The target, a HotDog ACOT-type domain-containing protein: MIELEQEDPIPQGDLALQITALPRETNGFGDIYGGWLVSQMDLAGTAMASKIAGGRIATVAIDRMAFMVPVAVGAQLSFYTQTLEVGRSSIRMLVEVWSDDPLSSEWRKVTEAVFVFVAIDGSGRTRPVPPRRG

The starting minibinder, 73 residues long: SNKDKAIRKKLALALKKELDAIGIPFDDLFEENVNSMSRKRLRNFLTATLKSHAEKFSDELKAFIKEVIKDLQ

This is the structural model for those sequences.
């Protein structure tokens, strides 16, 4: 069997957020809260989805959430978004979180999920996603 | 080396300017993070960054990123 000839792994999608996991985001044992990480993934996805929708959106689902690697304090977190599908009012988006763990020097995907957003109007009612933004 | 640090500082500042212009948020540690990456990690990060938003980055920044990636091989 040949070595699979793995290239260096590359994130799917476009960089949407770059942050550092800080001590205030930990529990009393120094572990980064998963909920904080999910909230940052939602922020990253929202920033990109709102551009696609041309305005206000709401997060309606988080699907296939996978926590693959624990996030350490000091981790340099890069968030990448890839639009998977744009329906009449909905946007499905893969959000990947990559980390360069300062202890291991490995660049790897630590978390991913599919976020579903819907375009909404000023009253909070569903509205169509406009044609490709130009 | 001091030359590597100077290059990474220049790169981080150029990236910050253009990420800001296209509305991609980053925290106050961005420069420190770029400086602290291993050569392999920086190469991978820059490769992914160049691939993302390529239409929106200036030709000047893209050329600089490509040059740094080449030097990190």
């Amino acid at each position: 069997m040949i070595e699979l000839e793995q290239e260096d792994p590359i994130p799917q999608g476009d960089l949407a957020l770059q942050i550092t996991a800080l001590p205030r985001e930990t529990n009393g044992f120094g572990d980064i809260y998963g909920g904080w990480l999910v909230s940052q993934m939602d922020l990253a996805g929202t920033a990109m989805a709102s551009k696609i929708a041309g305005g206000r959106i709401a997060t309606v689902a988080i699907d296939r959430m996978a926590f693959m690697v624990p996030v350490a304090v000091g981790a340099q977190l890069s968030f990448y978004t890839q639009t998977l599908e744009v329906g009449r009012s909905s946007i499905r988006m893969l959000v990947e979180v990559w980390s360069d763990d300062p202890l291991s020097s490995e660049w790897r995907k630590v978390t991913e999920a599919v976020f579903v957003f819907v375009a909404i109007d000023g009253s909070g009612r569903t509205r169509p996603v406009p044609p490709r933004r130009g | 080396s001091n030359k590597d640090k100077a290059i990474r500082k220049k790169l981080a500042l150029a990236l910050k300017k253009e990420l800001d212009a296209i509305g991609i948020p980053f925290d106050d540690l961005f420069e420190e993070n770029v400086n602290s990456m291993s050569r392999k990690r920086l190469r991978n990060f820059l490769t992914a960054t160049l691939k993302s938003h390529a239409e929106k980055f200036s030709d000047e920044l893209k050329a600089f990123i490509k040059e740094v990636i080449k030097d990190l091989q």

The site centers on a target strand from Asp14 to Thr20, with Asp8, Gln76, Tyr80, Asp100 and Trp107 around it. A binder loop pairs with the strand backbone to backbone, while helices 2 and 3 meet the surrounding residues. Each round makes one or two swaps in the parent, the best binder so far. All structures and effects on binding are a prediction model's plausible guesses, not measurements.

What happens with L19Y in helix 1 and P25S in the pairing loop? The variant is predicted to bind far more weakly, and the model cannot place it reliably. Binder Leu19 only grazes target Leu15, whereas Pro25 rests on target Leu17 and shares a backbone hydrogen bond with target Gln18. A small polar serine may suit that nonpolar contact poorly, but either swap could be responsible.

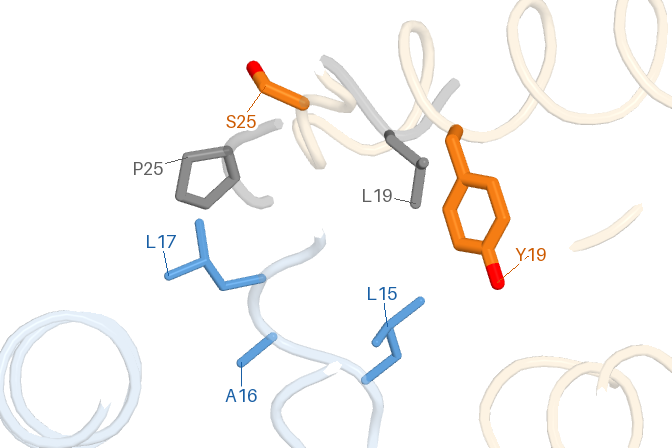
P25S and L19Y beside target Leu15, Ala16 and Leu17, with old side chains gray, new ones orange and target residues blue. The close-ups each come from a single predicted structure, whose polar contacts are dashed; a bond that most other predictions lack is treated as absent in the text.

How do I24M in that loop and K51W in helix 3 fare? Predicted affinity is far lower, with no dependable pose. In the parent, Ile24 lies against target Leu15 and Ala16, and binder Lys51 brushes target Ile10. A longer methionine or a bulky tryptophan might fit badly.

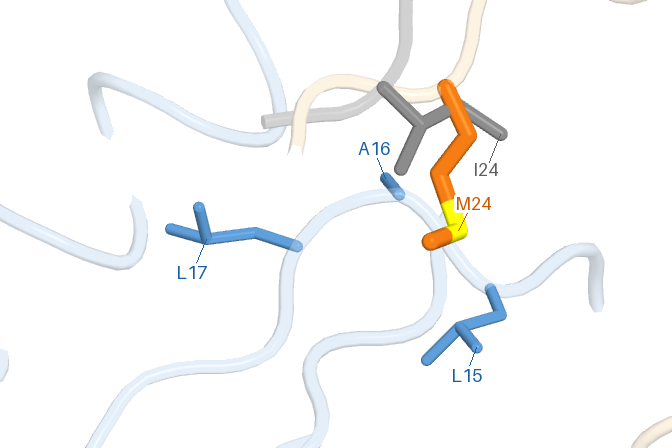
I24M near target Leu15, Ala16 and Leu17.

What follows from P25F with R41Q in helix 3? This pair is far inferior by the score, and its placement is uncertain. Phenylalanine puts a large ring where proline meets target Leu17. Glutamine removes a positive charge from a position lying against target Asp100, Ser105 and Trp107.

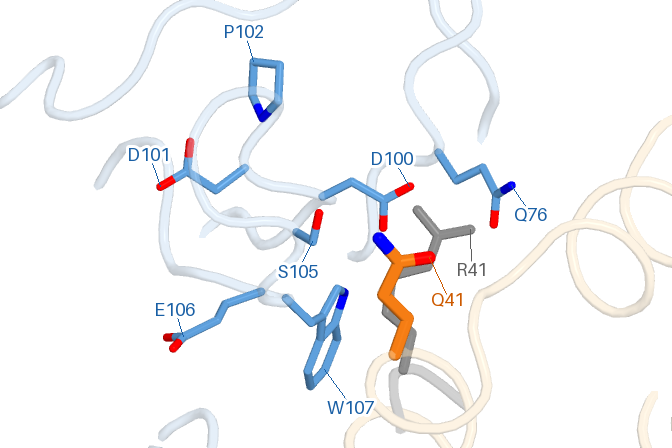
R41Q with target Asp100, Ser105 and Trp107.

And if R41Q comes with D71E in helix 4? Binding is again predicted to be far weaker, without a trustworthy pose. Binder Asp71 has no lasting target contact, so suspicion falls on losing Arg41, whose charge suits an acidic, aromatic patch. Still, R41Q is not tested alone.

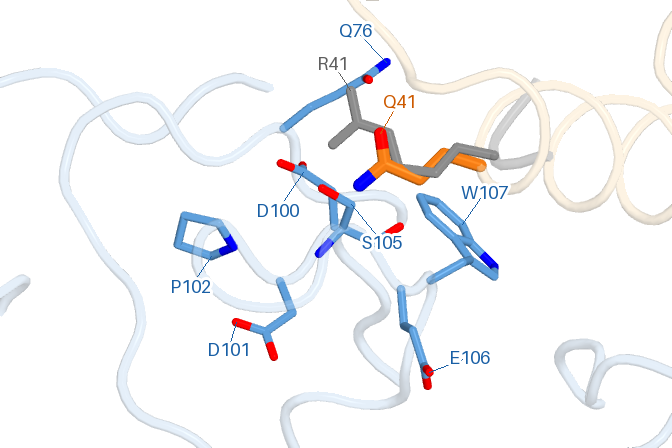
R41Q among target Asp100, Glu106 and Trp107.

What about F30S in helix 2 and F45Q in helix 3? The variant is far inferior by the score and finds no convincing placement. Binder Phe30 leans on target Gln18, while Phe45 lightly touches target Gln18, Ser78, Tyr80 and Trp107. Replacing both rings with polar groups may weaken the interface or the binder's own core.

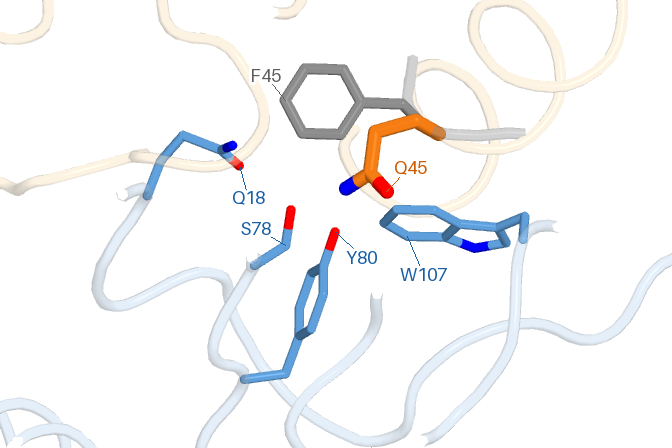
F45Q, laid onto the parent's pose, with target Gln18, Ser78, Tyr80 and Trp107.

What does F26V do in the pairing loop? Predicted affinity is about the same, so the parent stays. Valine sits against target Gln18, which phenylalanine only skims, and binder Leu19 settles onto target Leu15. The ring appears dispensable here.

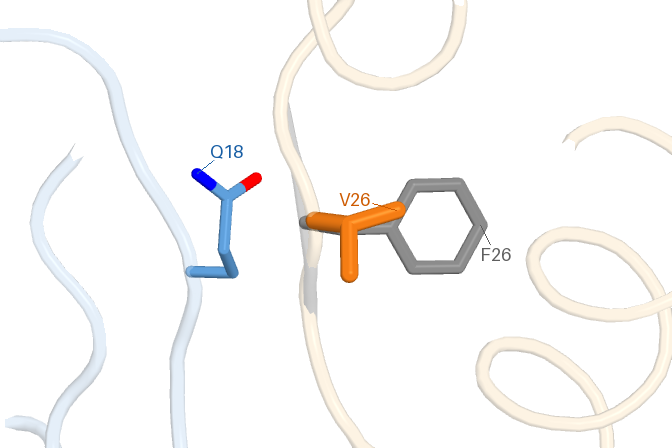
F26V next to target Gln18.

How does S36V in helix 2 compare? It is predicted to bind more weakly. Binder Ser36 hydrogen-bonds to target Gln76, but valine has no hydroxyl and hardly reaches it. The salt bridge from binder Lys40 to target Asp8 also disappears, so lost polar contacts are a likely cause.

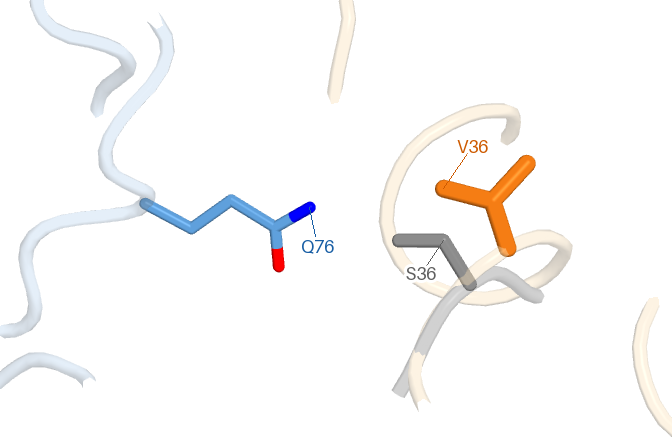
S36V next to target Gln76.

What comes of K51R in helix 3? Predicted affinity is higher, and this variant becomes the parent. Arginine, like lysine, only grazes target Ile10. Elsewhere, binder Asn44 shifts from target Asp8 to Ile10, and binder Arg41 loses its packing against target Asp100. These contacts do not clearly explain the gain.

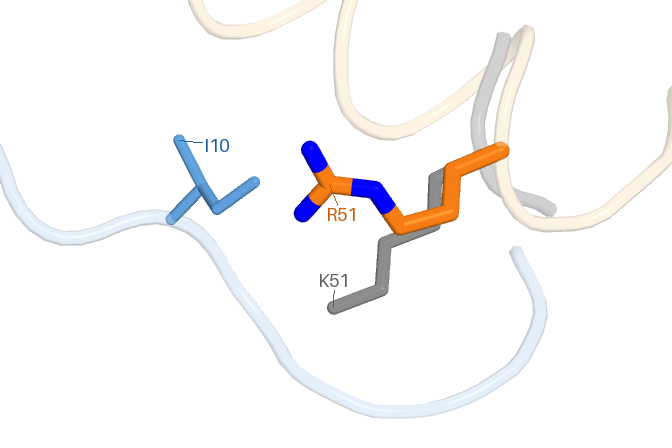
K51R beside target Ile10.

Where do N33S in helix 2 and N44H in helix 3 lead? The pair is inferior by the score. Serine keeps asparagine's hydrogen bond to target Thr20 and adds a backbone bond to target Gln76. Histidine stays on target Trp107 but trades target Ile10 for packing and a hydrogen bond with Asp8. That trade may be costly, as may the lost bond between binder Asp27 and the side chain of target Thr20.

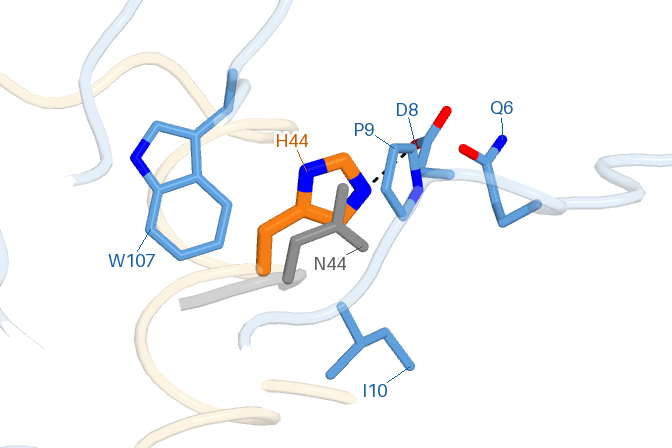
N44H with target Asp8, Ile10 and Trp107.

What if the pairing loop takes I24V and P25I? The variant is predicted to bind more tightly, and both swaps carry forward. Val24 keeps the contacts with target Leu15 and Ala16. Ile25 retains those with target Leu17 and Gln18, reaches target Leu43 and adds a backbone hydrogen bond with target Ala16. Unlike proline, isoleucine has a backbone NH to donate, which plausibly extends the pairing, though valine may share the credit.

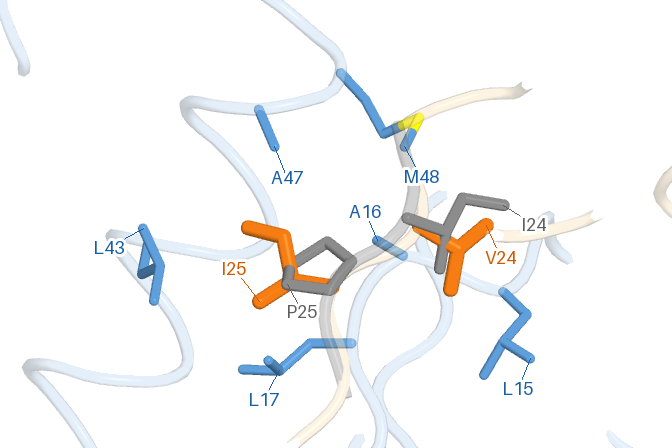
P25I and I24V against target Leu15, Ala16, Leu17 and Leu43.

How does that loop respond to I25L and D27F? Predicted affinity is far lower, and no reliable complex emerges. Binder Asp27 pairs with the backbone of target Gln18, touches target Ile19 and hydrogen-bonds to target Thr20. Phenylalanine's side chain cannot make such bonds, and leucine favors an extended backbone less than isoleucine does. Either could matter.

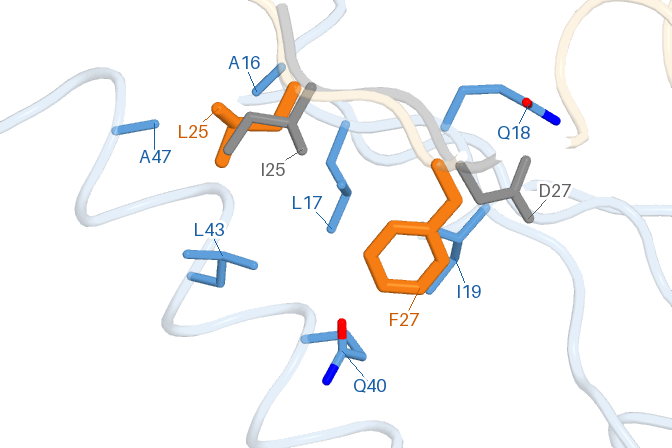
I25L and D27F along target Ala16, Leu17, Gln18 and Ile19.

What is the effect of K40M and R41K in helix 3? The model predicts weaker binding. Methionine gives up lysine's salt bridge to target Asp8 and merely brushes target Ser105. Binder Lys41 still lies against target Asp100 and Trp107 but lacks the salt bridge to Asp100 that arginine makes in this parent. Losing these charge pairs probably explains the decline.

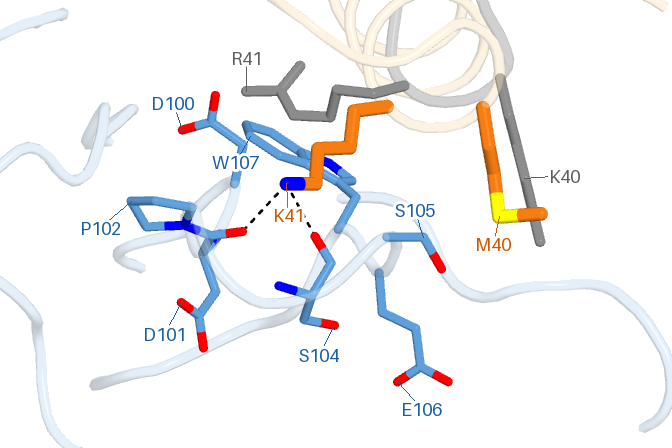
R41K and K40M near target Asp100, Ser105 and Trp107.

How do F26Y and M37K, in separate loops, turn out? They are far inferior by the score, leaving the pose unresolved. In this parent Phe26 rests on target Gln18, and Met37 scarcely meets target Gln76. Such modest contacts do not explain so large a drop.

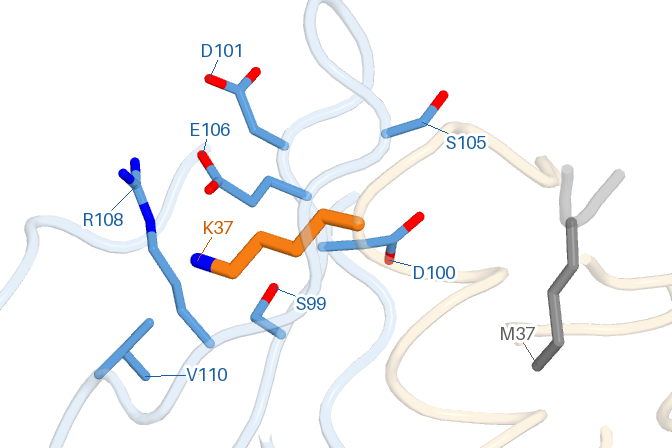
M37K, laid onto the parent's pose, near target Asp100, Glu106 and Arg108.

What does F45Q do alone? It is predicted to bind far more weakly. Binder Phe45 now packs against target Leu15 and Trp107. Glutamine keeps target Trp107 but leaves Leu15 and hydrogen-bonds to target Asp100. Other contacts rearrange, with binder Lys40 losing its salt bridge and binder Arg41 leaving target Trp107. The ring seems to seat helix 3 in a way that a new hydrogen bond cannot replace.

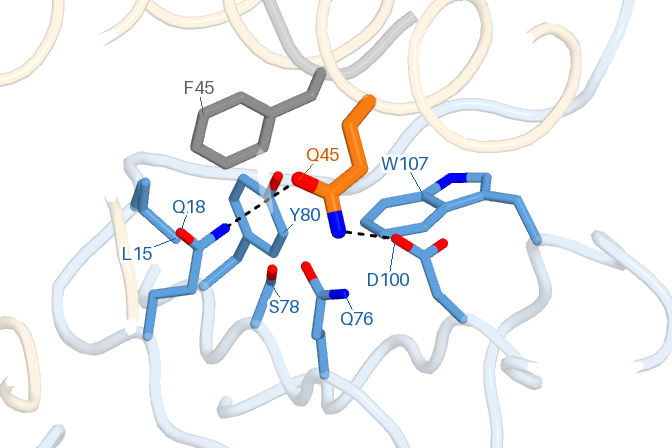
F45Q among target Leu15, Tyr80, Asp100 and Trp107.

What happens when helix 3 takes N44L and T47K? The pair is superior by the score and joins the parent. Leucine gives up asparagine's hydrogen bond to target Asp8 but packs against target Asp8, Ile10 and Trp107, and binder Ala48 regains target Tyr80. Binder position 47 only skims target Ile10 with either side chain. Better nonpolar packing at 44 is a reasonable explanation, although the swaps are not separated.

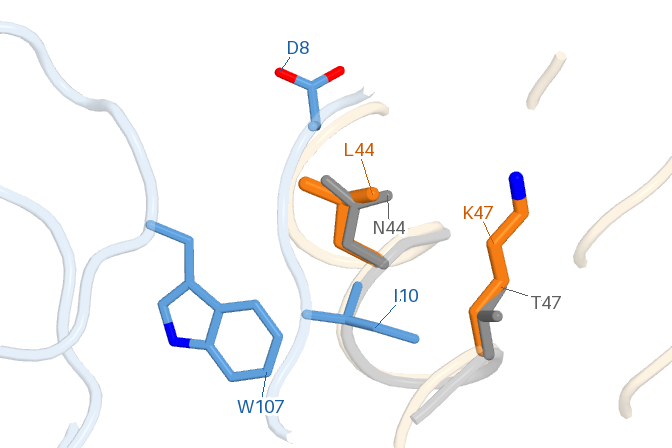
N44L and T47K with target Asp8, Ile10 and Trp107.

How about G23A in the pairing loop with R51K? Predicted affinity is lower. In this parent, Arg51 lies on target Gln12 and hydrogen-bonds to the backbone of target Pro11, Gln12 and Gly13, whereas lysine bonds only to Gln12. Binder position 23 stays marginal near target Ala16 and Met48, and binder Lys56 comes close to the like-charged target Lys51. Arginine's broad, branched tip probably suits the target loop better, though losing glycine's flexibility at binder position 23 may also count.

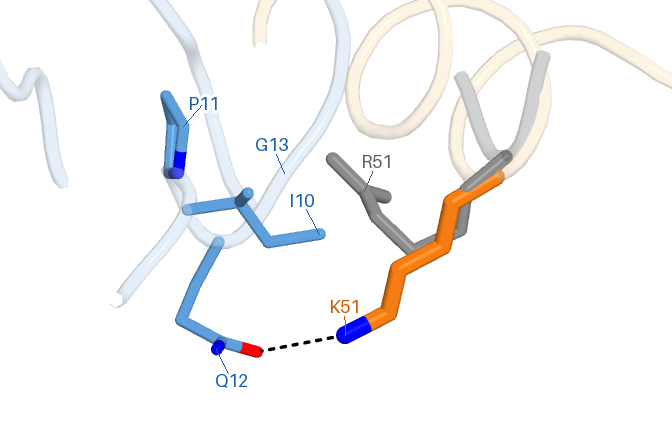
R51K beside target Pro11, Gln12 and Gly13.

What results from V24I and L44S? The variant is far inferior by the score. Isoleucine touches target Leu15 and Ala16 just as valine does. Serine keeps target Trp107 but loses Asp8 and Ile10, and binder Lys40 also lets go of target Asp8. Serine may be too small and polar for this patch, but V24I could contribute.

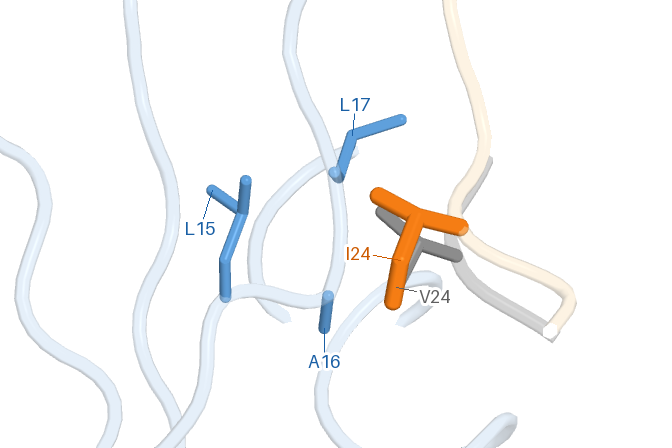
V24I against target Leu15, Ala16 and Leu17.

And V24I with R51K? Binding is predicted to be far weaker. Lysine again replaces arginine's backbone bonds with a bond to target Gln12, and binder Asn33 loses its backbone bond to target Gln76. The drop exceeds that with G23A and R51K, hinting that isoleucine's extra bulk is unwelcome at 24, though its unchanged contacts do not show why.

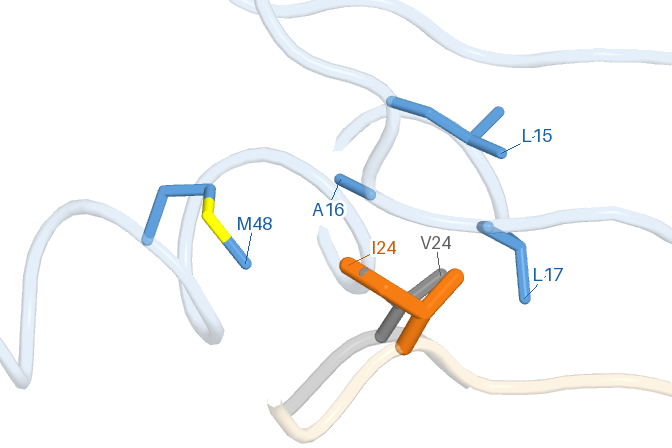
V24I with target Leu15, Ala16, Leu17 and Met48.

What do D20S in helix 1 and H53E after helix 3 bring? Predicted affinity is essentially unchanged, and the parent is kept. Binder position 20 makes no stable target contact either way. Glutamate loses histidine's packing on target Asp14 and its bond to the backbone of target Leu15, and puts a like charge near Asp14. The contacts do not explain why this is tolerated.

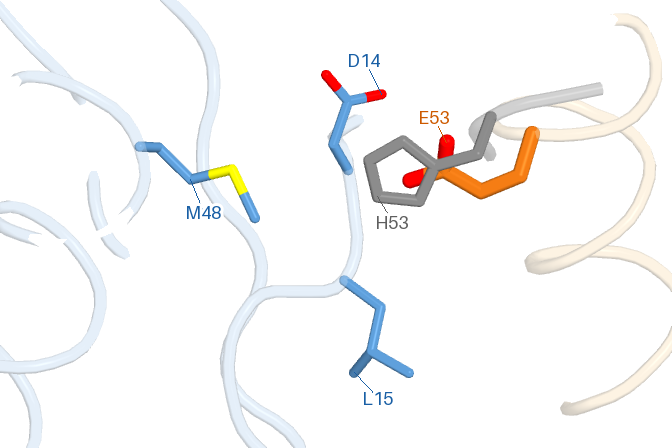
H53E near target Asp14, Leu15 and Met48.

The best design carries I24V, P25I, N44L, T47K and K51R. It has a confidently modelled interface and is predicted to bind far more tightly than the start.

Its sequence: SNKDKAIRKKLALALKKELDAIGVIFDDLFEENVNSMSRKRLRLFLKATLRSHAEKFSDELKAFIKEVIKDLQ

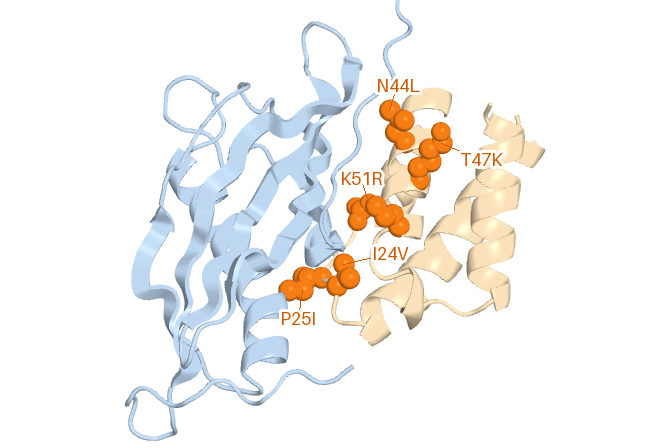
The whole final complex, with the target pale blue, the binder pale orange and side chains that differ from the start as orange spheres.

Against this target, the predictions favor a binder loop that pairs with the backbone of target Ala16 and Gln18. It carries branched nonpolar side chains, Val24 and Ile25, over target Leu15, Ala16, Leu17 and Leu43. Further along, hydrogen-bonding groups at binder positions 27, 33 and 36 meet target Thr20 and Gln76.

On helix 3, they favor a nonpolar center with positive charges on either side. Binder Leu44, Phe45 and Ala48 together cover target Ile10, Leu15, Tyr80 and Trp107. Binder Lys40 and Arg41 pair with target Asp8, Glu106 and Asp100, while binder Arg51 holds the target backbone from Pro11 to Gly13.

Valine at binder position 26 and the combination of Ser20 and Glu53 appear tolerated. The clearest things to avoid are glutamine in place of the ring at 45 and valine in place of the hydroxyl-bearing serine at 36. Paired swaps also argue, less directly, against enlarging 24, putting an aromatic ring at 27, shrinking 44, or replacing binder Lys40, Arg41 or Arg51.